A nanobody against the strand surface of ribosomal protein S17

The binder covered a surface of 30S ribosomal protein S17, from the Microgenomates group, formed mostly by β-strands and bordered by the chain's C-terminal tail. All structures and binding effects described here came from computation, and none was measured experimentally.

Target sequence: MKIFIGKIISNKMNRAAIVEVSFVKKHPLYHKRMQIKRKIHAQNLIGAKNGDLVKITECRPLSKTISFKIQEVVS

Starting nanobody: QVKLQESGGGLVQPGESLTLSCAVSVRGLKPNVMGWYRQAPGKQREMVASIFLGGFAYYLDSVKGRFTVSRDNTKNTVKLQMNSLKPEDTAIYYCNALIIRDDRVNSYWGQGTQVTVSS

A model of the two together, with the target as the first chain:
């Protein structure tokens, strides 16, 4: 089960949110660390607001684009 | 056990700069997020800046362009460079670290350092 900490950058009317996460990945060719930022679509059933730092967890797909849920506000 | 220690606060004049520093004492782990919050008398605590392990940072709108957060992942140190300080920046500034362990997110706070910008 994957978990991330991210910032809510957008809330949608259908209780969906876009959560921005970042992490470090080692480039397979250059052996350098790369900083990766990714937008994850997550279900927001707890009412977390734009700008909140949240824990998101992977869940069964709730739609074609949503396979994470916002578990809690963590800040 | 996780310990956070802030330093670098003080009294300054408007337009001056300060650098806050926080050392995060944690064995074997790197905080997923480190950041700075502030609380002025009679106000709620607000996030000033957050920086993720990947190096991406987020800022309160009123400090964008004036404040810069950075982290040293070798030392687990987070710094806040505060330029062009204004009286409304007067607050206690708290260091924060978010650490994932055993599928839980734990939040740790320093004791705070006072920043005062005279009016």
């Amino acid at each position: 089960m994957k978990i991330f900490i991210g910032k809510i950058i957008s809330n949608k009317m259908n209780r969906a949110a876009i959560v921005e996460v970042s992490f470090v990945k080692k480039h397979p060719l250059y052996h350098k660390r790369m900083q990766i930022k990714r937008k994850i679509h997550a279900q927001n059933l707890i009412g977390a607001k734009n700008g909140d730092l949240v824990k998101i967890t992977e869940c069964r797909p709730l739609s074609k684009t949503i396979s994470f849920k916002i578990q809690e506000v963590v800040s | 056990q996780v310990k956070l220690q802030e330093s670098g606060g003080g009294l300054v004049q408007p337009g001056e700069s300060l650098t806050l520093s926080c050392a995060v004492s944690v064995r074997g782990l790197k905080p997923n997020v480190m950041g700075w919050y502030r609380q002025a008398p009679g106000k709620q605590r607000e996030m000033v800046a957050s920086i993720f392990l990947g190096g991406f940072a987020y800022y309160l709108d009123s400090v964008k362009g004036r404040f810069t957060v950075s982290r040293d992942n070798t030392k687990n140190t987070v710094k806040l460079q505060m330029n062009s300080l204004k009286p409304e920046d007067t607050a206690i500034y708290y260091c924060n670290a978010l650490i994932i362990r055993d599928d839980r997110v734990n939040s740790y706070w320093g004791q705070g350092t006072q920043v005062t910008v005279s009016s």

Residues were numbered sequentially along each chain, without an antibody numbering scheme. In the starting model, the nanobody's CDR1 residues N32 and V33, CDR2 residue F52 and CDR3 residues L98, I100 and V105 gathered around target I5. Elsewhere, CDR2 reached target K7, E20, S22 and Q35. Each mutant carried several edits to the nanobody and was compared with the working design, the best obtained up to that point.

Binding-wise, the F52->S/G55->E/Y58->F mutant was predicted to be greatly impaired. It had no reliable pose and was discarded. Of these CDR2 residues, F52 had rested on target I5, G6 and L53, while Y58 had lain against target K7 and hydrogen-bonded to E20. Serine removed a broad nonpolar face, phenylalanine removed the tyrosine hydroxyl, and glutamate put a charge near target Q35. Any of these could have contributed.

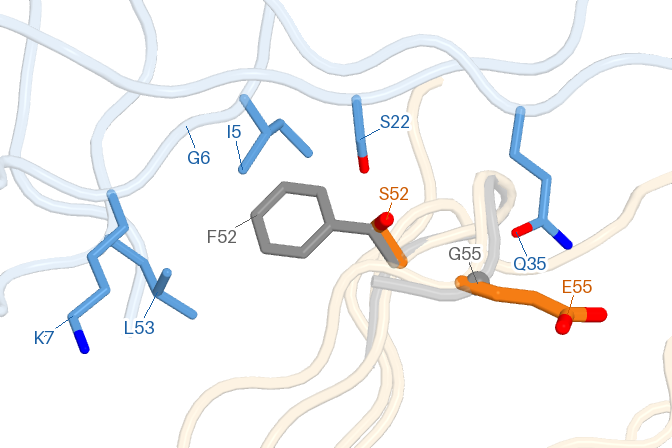
F52->S and G55->E laid onto the earlier pose near target I5, G6, Q35 and L53, with old side chains gray, new ones orange and target residues blue. Only one of the repeated predictions is pictured each time, with dashes for its possible hydrogen bonds; the description keeps to bonds found in a majority of the models.

When F56->L/L98->I/S107->F was introduced, the modelled complex was weaker, and the starting design was retained. In CDR2, L56 exchanged the phenylalanine's contacts with target Q35 and I36 for E20 and V21, and formed a backbone hydrogen bond to S22. In CDR3, F107 gained target V74 and S75, but I98 and the unedited V105 both lost target I5. New packing at the tail apparently did not repay a looser hold on I5.

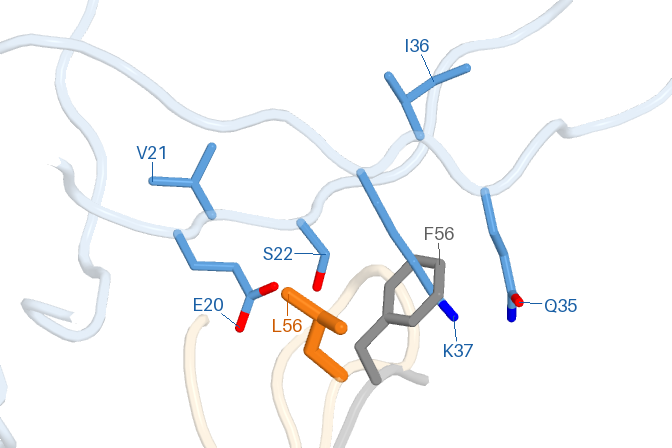
F56->L beside target E20, V21, S22, Q35 and K37.

The K30->E/F56->V/I100->L mutant was predicted to bind more strongly and became the working design. In CDR1, where lysine had made no lasting contact, E30 formed a salt bridge with target R33. The smaller V56 kept target S22 and K37 but gave up Q35 and I36, and L100 kept target I3 but left I5. Binder F52, L53 and L98 gained target S22, V24 and L53, respectively, although binder V33 lost I5. The charge pair or a resettling of the loops might explain the gain, but no edit was tested alone.

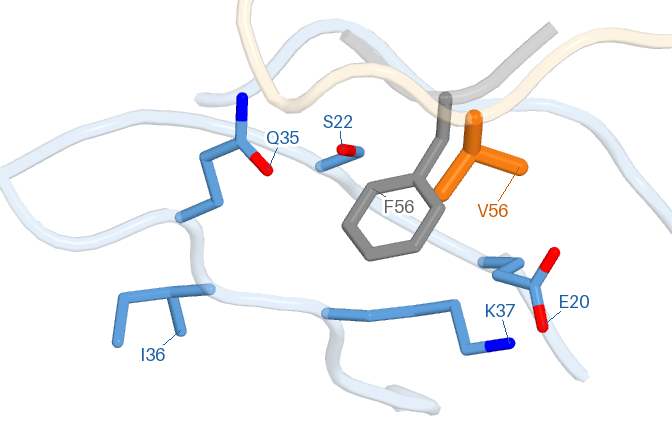
F56->V with target S22, Q35, I36 and K37.

In binding terms, E30->Q/L53->H/G54->A was a predicted improvement, and it became the working design. Q30 lost the salt bridge to target R33, which was therefore dispensable here, and H53 only brushed target V24, against which leucine had packed. Where glycine had skimmed the surface, A54 sat against target S22 and F23 and made a backbone hydrogen bond to Q35. Binder V56 also reached Q35, while F52 and L98 gave up their newly gained contacts. The added methyl group plausibly seated the CDR2 turn more snugly, although its effect was not isolated.

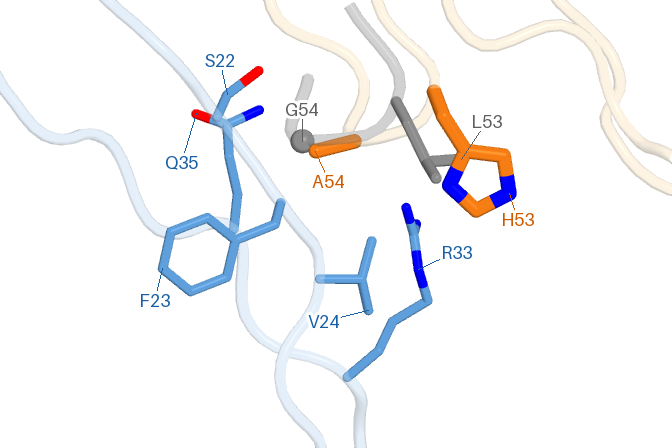
G54->A and L53->H near target S22, F23, V24 and Q35.

With V33->Q/G55->R/L100->M, the computed complex was much weaker, and the edits were dropped. The nanobody adopted a different pose. R55, replacing a glycine near target Q35, lay on I5 and V74, while M100 moved from target I3 to F23, K25 and I36. Q33 grazed the target's N-terminus instead of I5 and L53. These new contacts belonged to a displaced binder and gave no evidence of a better fit at the original site.

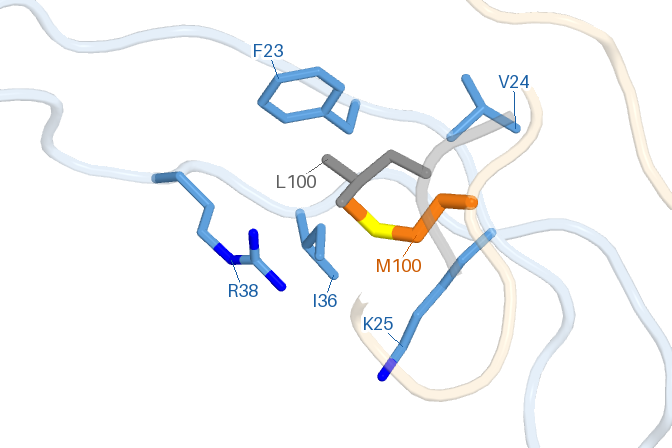
L100->M near target F23, K25 and I36, with the old binder laid onto the new pose.

The G55->L/Y58->K/L100->I mutant was expected to bind far less strongly and was rejected. No dependable pose emerged. Isoleucine at 100 had been compatible with the starting interface, which cast more suspicion on CDR2. Lysine at 58 replaced the ring lying on target K7 with a like charge, and leucine at 55 may have hindered a turn that relied on the backbone freedom of glycine.

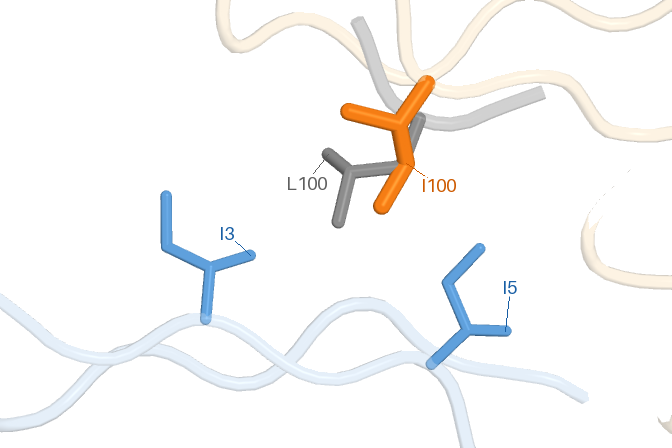
L100->I laid onto the earlier pose beside target I3 and I5.

Predicted binding of the A54->K/L98->F/D103->Y mutant was severely impaired, so the working design stood. The complex could not be modelled with confidence. All three edits enlarged residues already touching the target: A54 at S22 and F23, L98 at I5 and V74, and D103 at I3. Crowding was a reasonable inference, and a change in CDR3 shape could also have disturbed the backbone hydrogen bond from binder D103 to target K55.

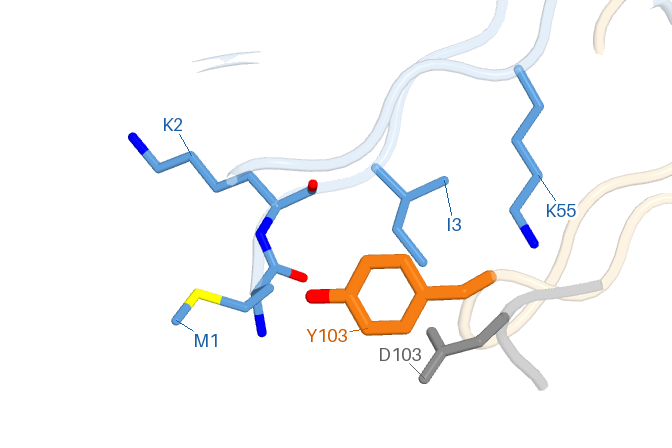
D103->Y laid onto the earlier pose near target K2, I3 and K55.

When H53->L/A54->G/V56->F restored the original CDR2, the predicted complex was much weaker, and the reversion was not kept. G54 retained the backbone hydrogen bond to target Q35 but lost the packing on S22 and F23. F56 touched the same target residues as valine, and binder L53 grazed target V24 as histidine had. Framework M47 lost target L53, while binder L98 gained it. These modest shifts did not fully explain so large a drop, but the comparison supported H53, A54 and V56 as a set.

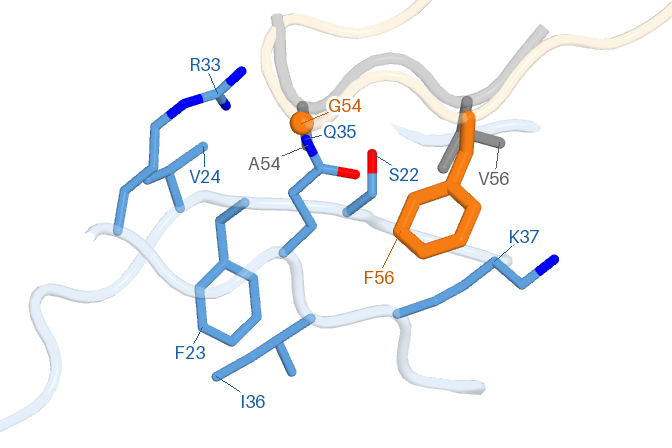
V56->F and A54->G with target S22, F23, Q35 and K37.

The Y58->D/L100->I/V105->T mutant probably bound much less strongly, according to the model, and was set aside. Its placement on the target was uncertain. Aspartate might have complemented target K7, but it lacked the tyrosine ring and brought a negative charge toward E20. Threonine kept the shape of valine while adding a hydroxyl beside target I5 and V74, and position 100 changed its branching next to I3.

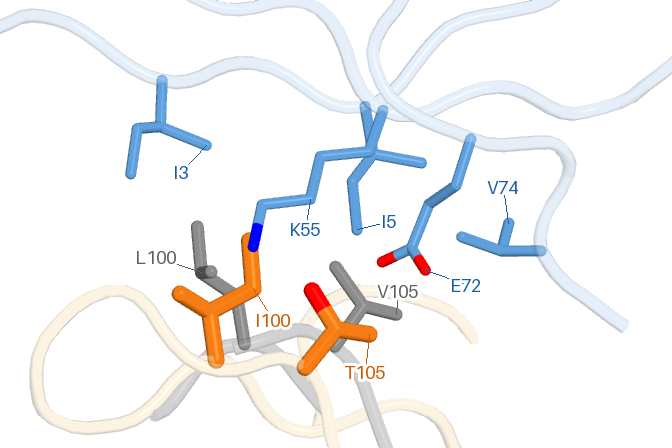
V105->T and L100->I near target I3, I5, K55 and V74.

For V56->F/A57->I/Y58->D, modelled binding was heavily impaired, and the edits were not carried forward. No credible pose was found. A57 had made no persistent target contact, and phenylalanine at 56 had previously been accommodated against target S22, Q35 and K37. The likeliest disruption was thus the loss of Y58 from target K7 and E20, although three consecutive edits could also have distorted CDR2.

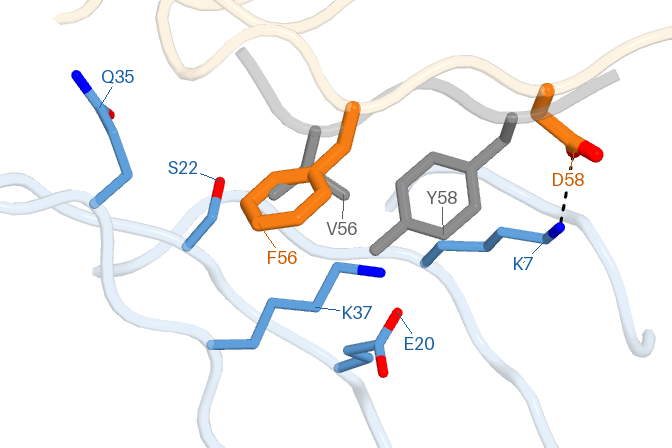
V56->F and Y58->D beside target K7, E20, S22, Q35 and K37.

Once A54->I/L100->F/D103->E was introduced, the predicted complex was far weaker, and the mutant was discarded without a well-defined pose. Isoleucine placed a branched side chain where a methyl group had met target S22 and F23. Phenylalanine and glutamate enlarged the CDR3 residues resting on target I3. Added bulk seemed poorly tolerated in at least one of these places, even with the charge at 103 conserved.

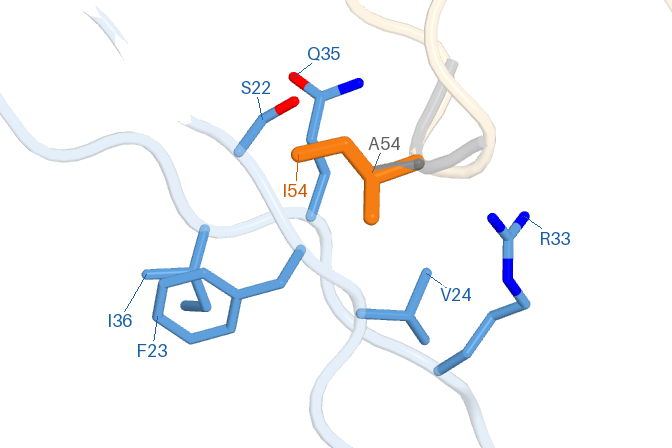
A54->I laid onto the earlier pose near target S22, F23, V24 and Q35.

The F52->Y/A54->F/G55->L mutant was computed to bind far less strongly and was also rejected. Its binding mode remained unresolved. Tyrosine added a hydroxyl to the ring covering target I5, G6 and L53, while two large side chains entered the turn beside target Q35. Together with the lysine and isoleucine mutants, this suggested that position 54 had little room beyond alanine.

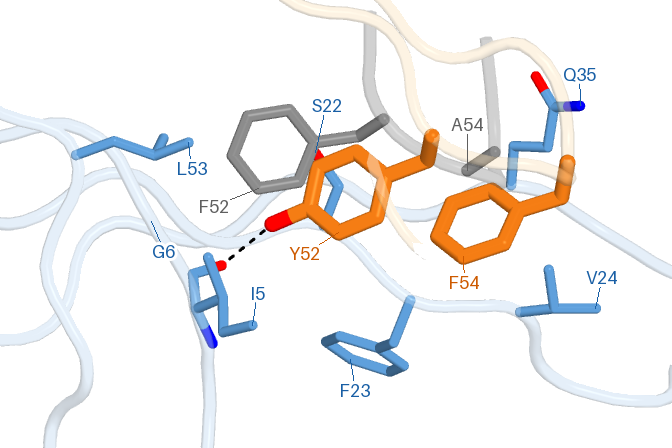
F52->Y and A54->F with target I5, G6, S22, F23 and L53.

Binding-wise, S50->T/F52->I/R104->A was predicted to be strongly impaired, leaving the working design unchanged. The model gave no trustworthy arrangement. Binder S50 and R104 had been only marginally in touch with target L53 and K55, respectively, whereas F52 had been central. Isoleucine preserved its nonpolar character but not its flat face, which may have been needed to lie over target G6, a residue without a side chain.

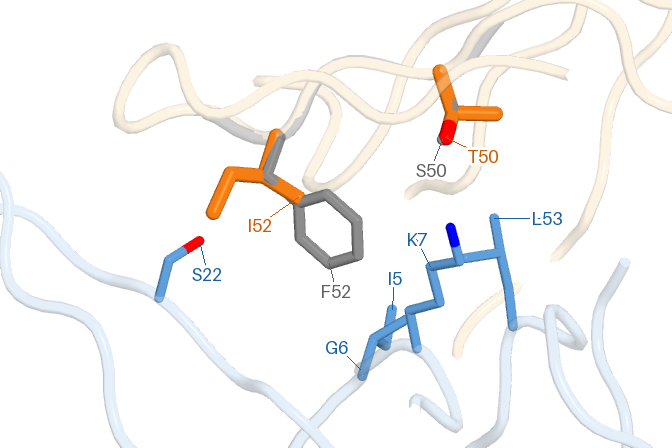
F52->I and S50->T laid onto the earlier pose near target I5, G6 and L53.

With H53->L/L98->I/V105->F, the modelled complex was much weaker, and the edits were abandoned. I98 still met target I5 and V74, and F105 kept the valine's partners while adding target F4. However, binder N32 lost target I5, M47 lost target L53 and L100 lost target I3, and position 53 drifted from target V24. The larger ring may have propped the nanobody away from the surface, gaining locally at the expense of its neighbours.

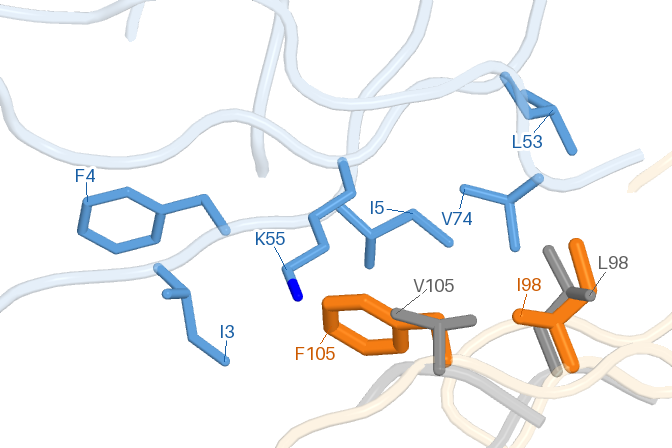
V105->F and L98->I among target I3, F4, I5, K55 and V74.

The F52->H/Y58->R/V105->S mutant was expected to bind much less strongly and was not retained. It settled into no convincing pose. Histidine and serine made both residues flanking target I5 more polar, which probably weakened the nonpolar packing there. Arginine could in principle have paired with target E20, but it also brought a positive charge toward K7 in place of the tyrosine ring.

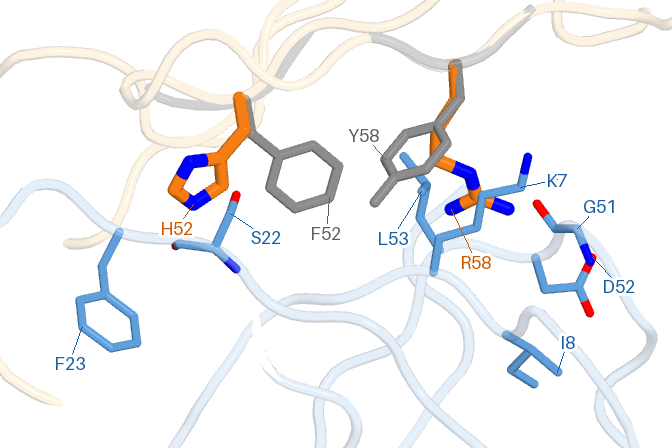
F52->H and Y58->R laid onto the earlier pose near target K7, S22, G51 and L53.

Predicted binding of the L98->K/R104->K/V105->Y mutant was greatly impaired, and it was dropped. Its pose could not be established. R104->K was a conservative edit at the fringe, near target K55. The others put a charge and a bulky polar ring where leucine and valine had covered target I5 and V74, and were the more plausible causes.

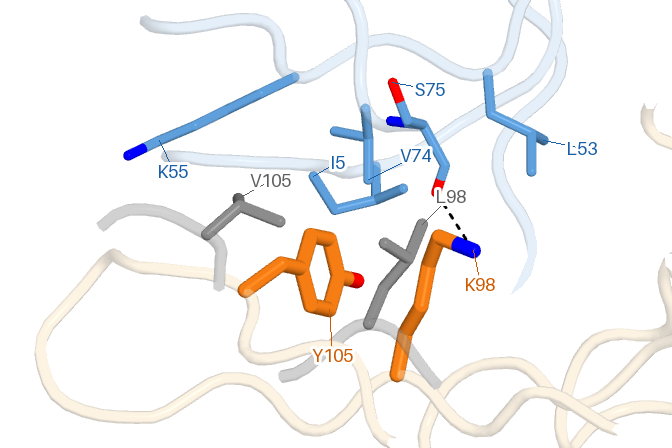
V105->Y and L98->K beside target I5, L53, K55 and V74.

The best design overall was the one obtained with E30->Q/L53->H/G54->A. It differed from the start by K30->Q/L53->H/G54->A/F56->V/I100->L, was predicted to bind far better, and had a confidently modelled interface.

Final nanobody: QVKLQESGGGLVQPGESLTLSCAVSVRGLQPNVMGWYRQAPGKQREMVASIFHAGVAYYLDSVKGRFTVSRDNTKNTVKLQMNSLKPEDTAIYYCNALILRDDRVNSYWGQGTQVTVSS

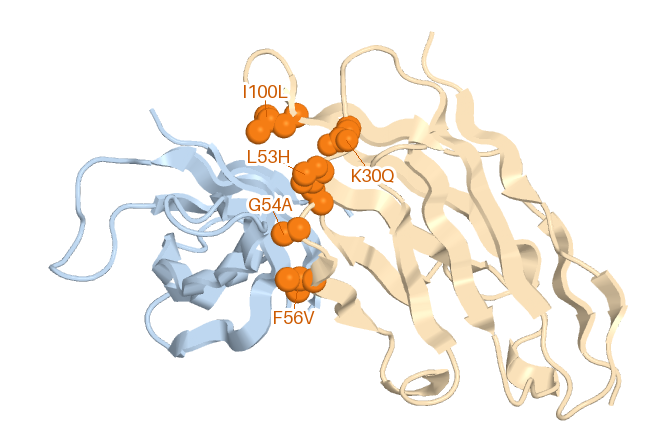
The whole final complex, with the target pale blue, the binder pale orange and side chains that differ from the start shown as orange spheres.

The predictions favored close, largely nonpolar cover of target I3, I5, L53 and V74. On the binder, this meant a flat phenylalanine at 52 and aliphatic side chains at L98, L100 and V105, supported by N32 and M47, with the backbone of D103 hydrogen-bonded to target K55. Tyrosine at 58 suited target K7 and E20 by offering both a ring and a hydroxyl. Against target S22, F23, Q35 and K37, the preferred CDR2 was compact, with A54, G55 and V56 following H53.

The predictions argued against replacing binder F52, G55 or Y58, enlarging position 54 beyond alanine, or putting aromatic or polar side chains at 98 and 105. Because edits always came in groups, these preferences were inferred from recurring patterns rather than established residue by residue.